# Shaping a nanobody against a Streptomyces UPF0145 protein

The target was the UPF0145 protein SAMN05444716_10488 from Streptomyces: MDIEDFGGGPSAEAEVLVVTTDDVPGRRVARVVGEVFGLTVRSRNLGSQIGSGIKSMFGGELRGLSKTLAETRAQAVERLIEQARARGANAVLAMRYEVSTADFGTEVCAYGTAVVLVDADS

The starting binder was this nanobody, numbered sequentially along its chain: QVQLVESGGGLVRTGGSLRLSCAASGSDFYGWRAKWYRQAPGLQREWIATITLSGKTTYASSVEGRFTGSRENEETVYLYLNNLEPEDTAVYYCEVRDLLGLQSYWGQGTQVTVSS

In silico complex, binder last:
Amino acid sequence: MDIEDFGGGPSAEAEVLVVTTDDVPGRRVARVVGEVFGLTVRSRNLGSQIGSGIKSMFGGELRGLSKTLAETRAQAVERLIEQARARGANAVLAMRYEVSTADFGTEVCAYGTAVVLVDADS
Amino acid sequence: QVQLVESGGGLVRTGGSLRLSCAASGSDFYGWRAKWYRQAPGLQREWIATITLSGKTTYASSVEGRFTGSRENEETVYLYLNNLEPEDTAVYYCEVRDLLGLQSYWGQGTQVTVSS
């Protein structure tokens, strides 16, 4: 189902619904488009970024780093949404994150199943 | 709880400019895209711009070239209204949604009035 943007013209962007569940109450899958994903990599300079070195030495929560990782997840989801929209999907089901840390930095991949949802009684 | 504040409306003459702002924050509100809408009296609400988390913008054809959206940071977006005309008179709304959320949040709106 195309979720309408109120008042939108031909250039209006369709919304893509993202959930971690296999279904959405009141909706059914009319078509499975396939897997979609979004990748984001943050650089290794996290330790110099926010004074977090002192906090990590004492074992407390690294709040600046936590915020940065949350933002990195949001960016990955945005890229996943862009891929889903480009392939004609209006939703992504069973979305998951994969997070890894390497010499280049922290990689976050959001992935899931792109589908077209319609109202269950249609 | 999401806190959403719109501002920047006012009265301007034809050809004038305004900057609208939309500031949103809240616990568990980590990344969002904004959409700007407007509604003139007696008309349907009209989508006019989208600003993504990364700062990409798209516009309705009615305002493209005159209005410019931008993201200042994770909590604030702007809409620059340039070369305003009386037909741009409306209440302007910011609608935000967390990228994983199902809930849209709307501001109360900010009045823009363009006199001839």

The site spanned a helical stretch of the target, including A74, E78 and E82, and a loop around E15. All structures and binding outcomes here were computed, not measured. Each step made one or two swaps in the parent sequence, meaning the best design up to that point.

## 1. E95R and R97H

Both swaps were in the binder's CDR3. E95 had no steady target contact, while R97 formed a salt bridge with target E15.

Predicted affinity rose, and this became the parent sequence. H97 still rested against E15, without the bridge, and R95 found no steady partner. Binder R33 gained a salt bridge to target E78 and binder Y30 reached target K67 and E71, although binder L100 left target V18, V77 and M95. Removing an acid near an acidic surface may have helped, but neither swap was tested alone.

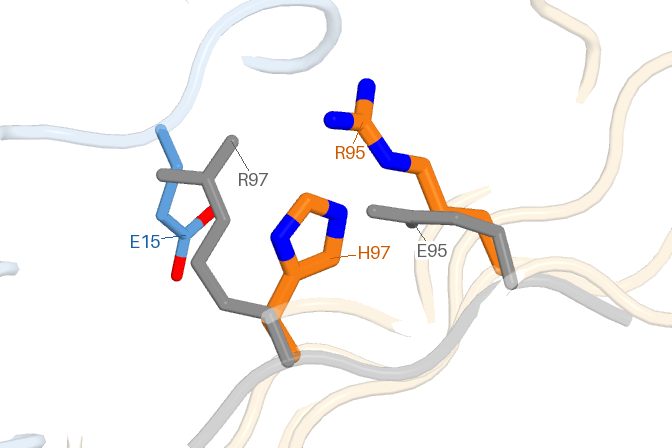
R97H and E95R are shown near target E15, with old side chains gray, new ones orange and target residues blue. Only one of the repeated predictions is pictured each time, with dashes for its possible hydrogen bonds; the description keeps to bonds found in a majority of the models.

## 2. T52H

In CDR2, T52 only grazed target E78 and E82.

The swap was predicted to diminish binding sharply. No reliable binding arrangement emerged, and such light contacts did not explain the loss.

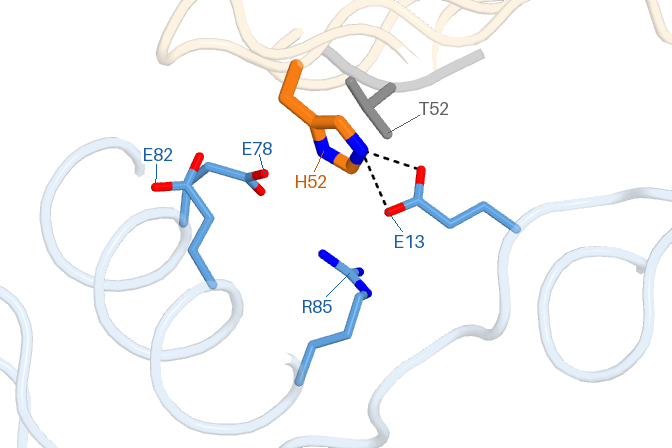
T52H is shown with target E78, E82 and R85.

## 3. G31R and L102I

G31 in CDR1 brushed target A74, and L102 in CDR3 brushed target L17 and V18.

Predicted affinity fell steeply, and the complex could not be modelled with confidence. Arginine may have crowded the space glycine left open, though isoleucine could also have been responsible.

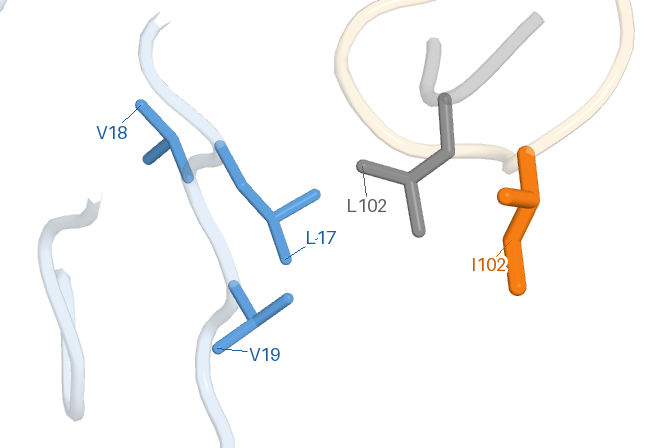
L102I is shown beside target L17, V18 and V19.

## 4. T52N and L100Y

T52 lay at the edge of target E78 and E82, while L100 in CDR3 leaned on target A70, R73 and A74.

The pair was predicted to be harmless but no real gain, so the parent sequence stayed. The binder shifted, with N52 against target E78. Y100 met target V18 and V77, hydrogen-bonded to Y97, and made a backbone-to-backbone bond with V18. Binder Y30 lost target K67 and E71, and binder L53 lost target Q75, so gains and losses may have cancelled.

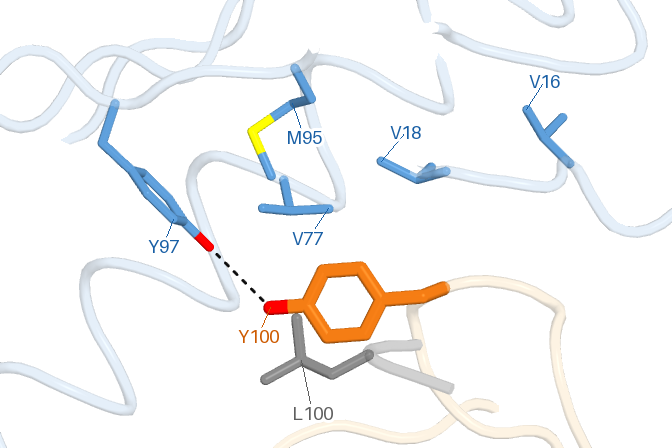
L100Y is shown with target V18, V77 and Y97, the old binder laid onto the new pose.

## 5. L53N and L99W

L53 in CDR2 covered target A74 and Q75, and its backbone hydrogen-bonded to E78. L99 in CDR3 also lay against target E78.

These swaps were expected to reduce affinity greatly, and gave no trustworthy pose. Asparagine offered less nonpolar surface, and tryptophan may have been too bulky beside the helix.

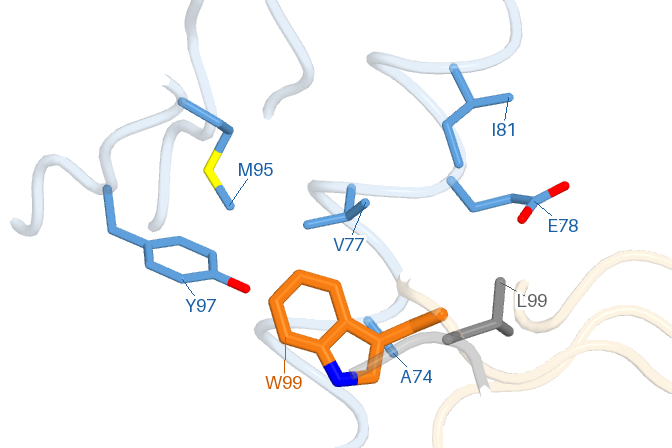
L99W is shown among target A74, V77, E78 and I81.

## 6. H97F and L102Y

Within CDR3, H97 rested on target E15, and L102 lightly touched target L17 and V18.

The change was predicted to be very harmful, leaving the binder's placement uncertain. Phenylalanine may have suited the neighboring acid poorly, or tyrosine may have lacked room.

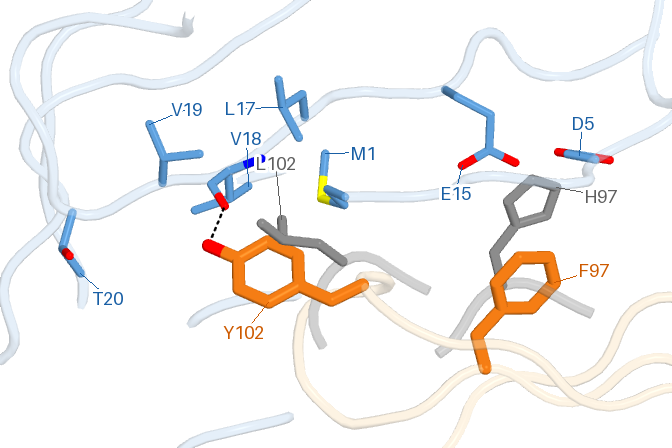
L102Y and H97F are shown near target E15, L17 and V18.

## 7. H97R and Q103R

H97 sat against target E15, while Q103, also in CDR3, had no lasting contact.

Predicted affinity dropped far below that of the parent sequence, with no dependable pose. Arginine at 97 had bridged to E15 in the starting design, so the earlier contacts offered no explanation.

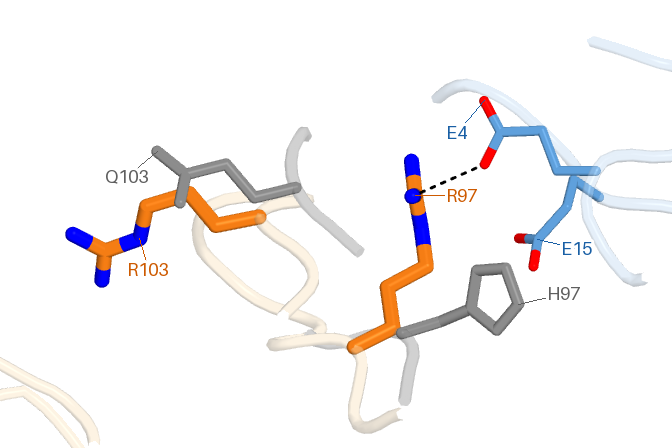
H97R and Q103R are shown with target E4 and E15.

## 8. T52S

This swap removed a methyl group from binder T52, which skimmed target E78 and E82.

It was predicted to diminish binding severely, and no convincing complex formed. Threonine's branch may have helped hold CDR2 in shape, though the contacts could not establish that.

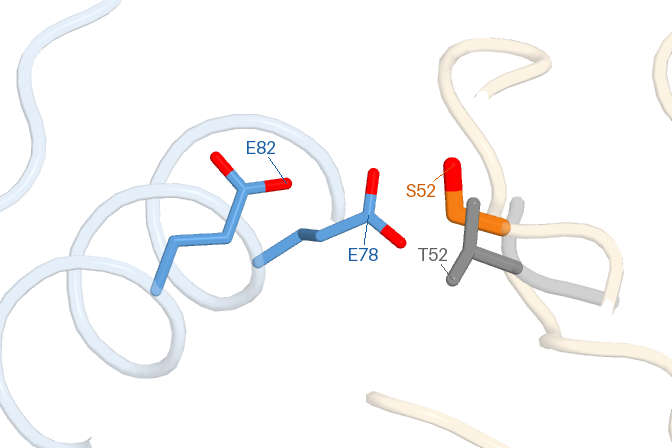
T52S is shown beside target E78 and E82.

## 9. Y30F and L102Y

Y30 in CDR1 lay across target K67, A70 and E71, and binder L102 just reached target L17 and V18.

A large fall in predicted affinity followed, without a reliable pose. Y30's hydroxyl may have suited its charged neighbors, but L102Y had now appeared in two poor pairs and was an equal suspect.

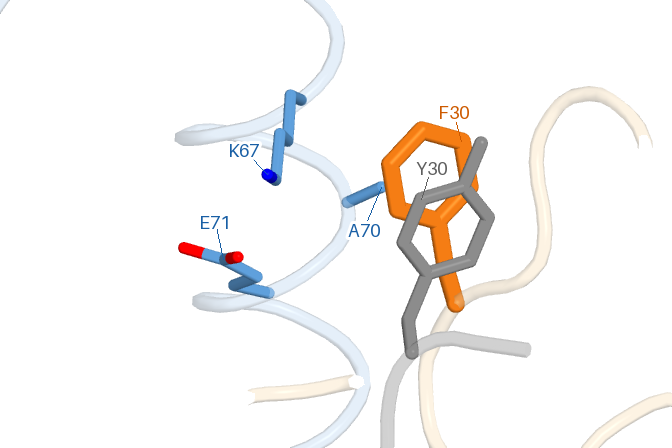
Y30F is shown against target K67, A70 and E71.

## 10. Y30S and L100I

Both binder residues met the helix, Y30 at target K67, A70 and E71, and L100 at A70, R73 and A74.

The pair was predicted to be highly harmful, and the binder found no clear placement. Serine gave up the ring's broad surface, and isoleucine branched closer to the backbone, so either could have loosened the fit.

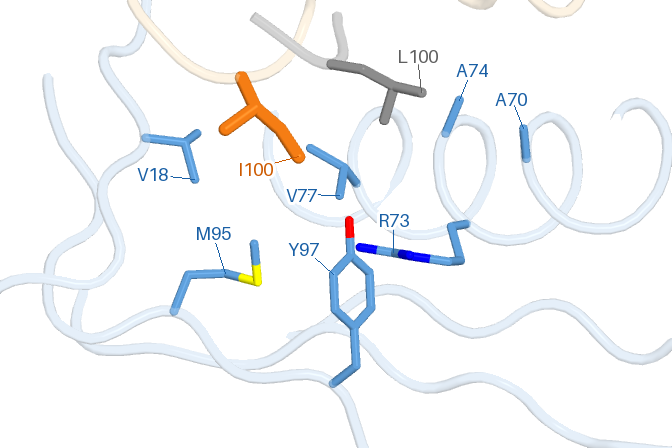
L100I is shown with target A70, R73, A74 and V77.

## 11. T52Q and L100M

Binder T52 made glancing contact with target E78 and E82, while binder L100 nestled against target A70, R73 and A74.

Predicted affinity fell a long way, and the pose was unresolved. Given the single swaps at 52, glutamine was a plausible cause, but methionine was not cleared.

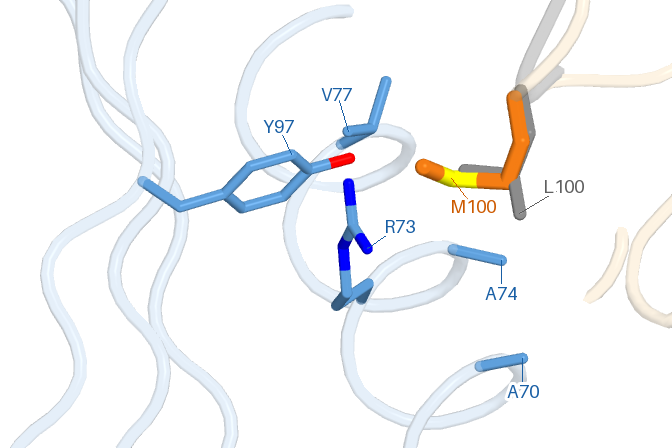
L100M is shown near target A70, R73 and A74.

## 12. L53E

Binder L53 lay over target A74 and Q75, with its backbone bonded to E78.

The swap was expected to reduce affinity drastically, and yielded no credible complex. It probably traded useful nonpolar contact for a negative charge too close to E78.

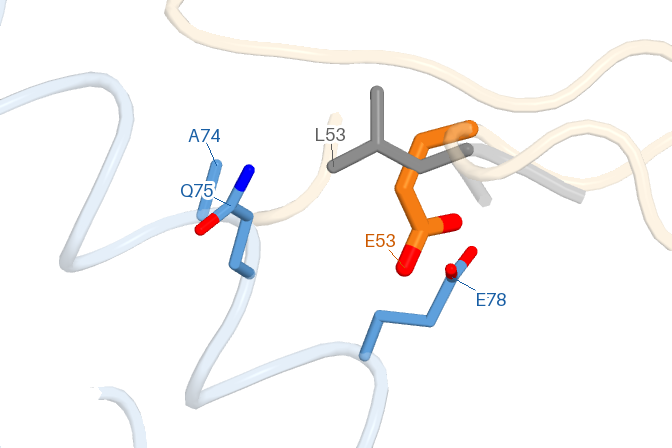
L53E is shown with target A74, Q75 and E78, the variant laid onto the earlier design's pose.

## 13. S54E and Q103R

S54 in CDR2 hydrogen-bonded to target E78 through its backbone. Binder Q103 had no steady partner.

Together they were predicted to boost binding, and both entered the parent sequence. E54 kept the backbone bond and formed a salt bridge with target R79, despite lying near E78. Binder T52 gained a hydrogen bond to E78, while R103 only brushed target D2. The bridge was a likely contributor, since this acid had a basic partner within reach, but the swaps were not separated.

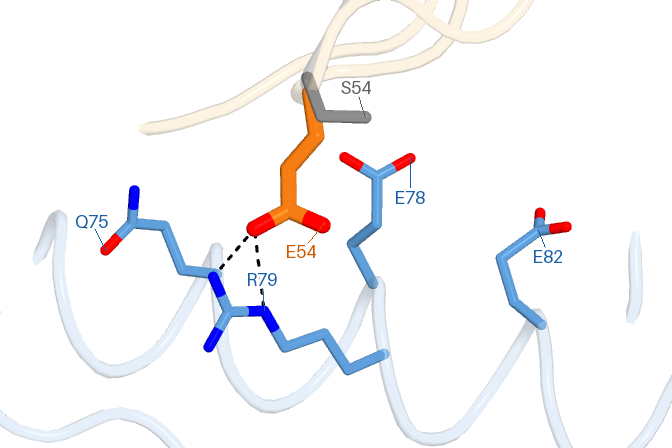
S54E is shown with target Q75, E78, R79 and E82.

## 14. K35P and L99I

K35 in CDR1 formed a salt bridge with target E15 and hydrogen-bonded to the backbone of E13. Binder L99 leaned on target E78.

Predicted affinity plunged, and no pose was dependable. Proline may have distorted the binder's strand, or isoleucine may have fitted the helix poorly.

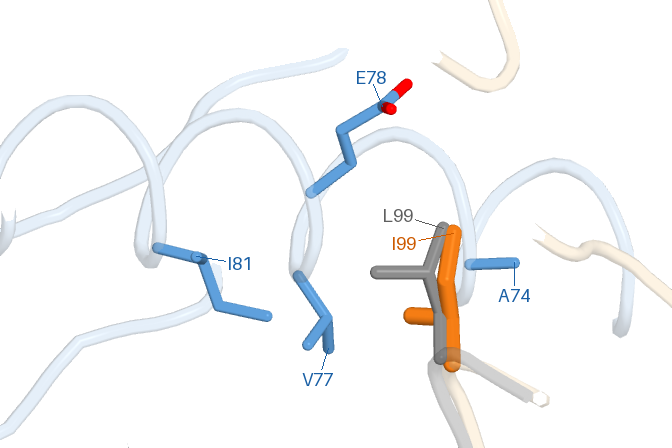
L99I is shown among target A74, V77, E78 and I81.

## 15. R95E and H97R

These swaps restored the starting CDR3 pair. Binder R95 by now formed a salt bridge with target D5, and H97 touched target E15.

The reversal was predicted to be very harmful, with no well-defined complex. Putting an acid back near D5 may have turned attraction into repulsion, though H97R had also featured in the loss at step 7.

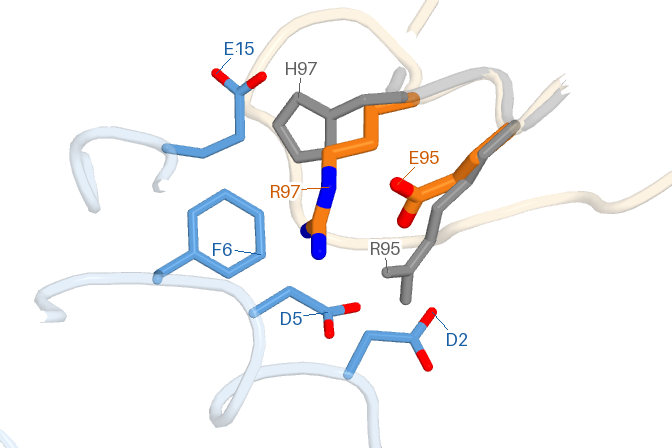
H97R and R95E are shown with target D5 and E15, the variant laid onto the earlier design's pose.

## 16. K35Y

Binder K35 still bridged to target E15 and bonded to the backbone of E13.

Predicted affinity rose greatly, and the swap was kept. Y35 settled against target A14 and E15 as the binder shifted. Binder R33 lost its bridge to E15 and came to lie against target E78 and I81, while E54 lost its backbone bond to E78. A broad ring against the loop, and the repositioning it allowed, apparently outweighed the lost polar bonds.

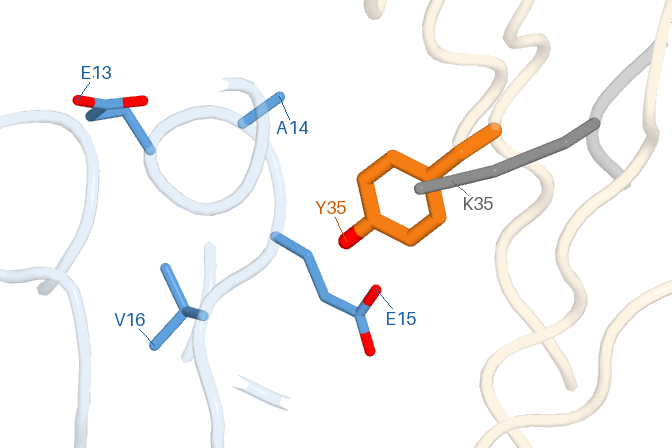
K35Y is shown beside target E13, A14, E15 and V16.

## What the predictions favored

The best design carried K35Y, S54E, E95R, R97H and Q103R. Its predicted affinity was far above the start's, and its interface was modelled with moderate confidence.

Its sequence was: QVQLVESGGGLVRTGGSLRLSCAASGSDFYGWRAYWYRQAPGLQREWIATITLEGKTTYASSVEGRFTGSRENEETVYLYLNNLEPEDTAVYYCRVHDLLGLRSYWGQGTQVTVSS

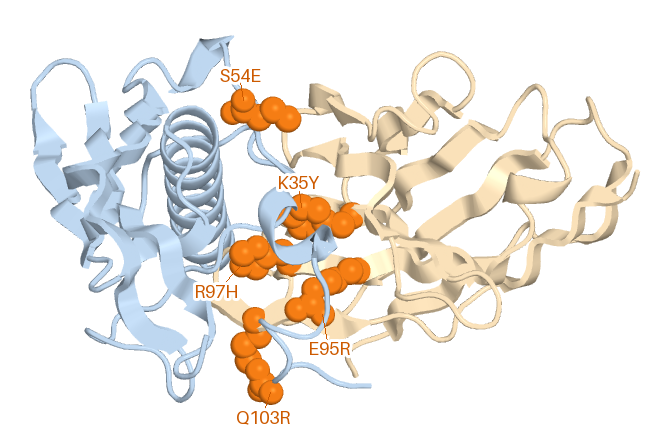
The whole final complex is shown with the target pale blue, the binder pale orange and the side chains that differ from the start as orange spheres.

Along the target's helix, the predictions favored nonpolar cover from binder Y30, L53, L99 and L100, with L102 reaching target V18 and M95. Target E78 was the hub, taking hydrogen bonds from binder T52 and the L53 backbone, and a salt bridge from R33. Binder R33 and K56 paired with target E82, and binder E54 with target R79. At the target's loop, the predictions favored tyrosine over lysine at binder position 35, with R95 and S104 supplying polar partners for E15.

They argued against an acid at binder position 53 and against histidine or serine at 52. Less certainly, because those swaps came in pairs, they disfavored proline at 35, arginine at 31 or a return to it at 97, and replacing Y30, L99 or L102. On this acidic surface, the modelled gains suggested matching each charge to a nearby partner while leaving room for close packing.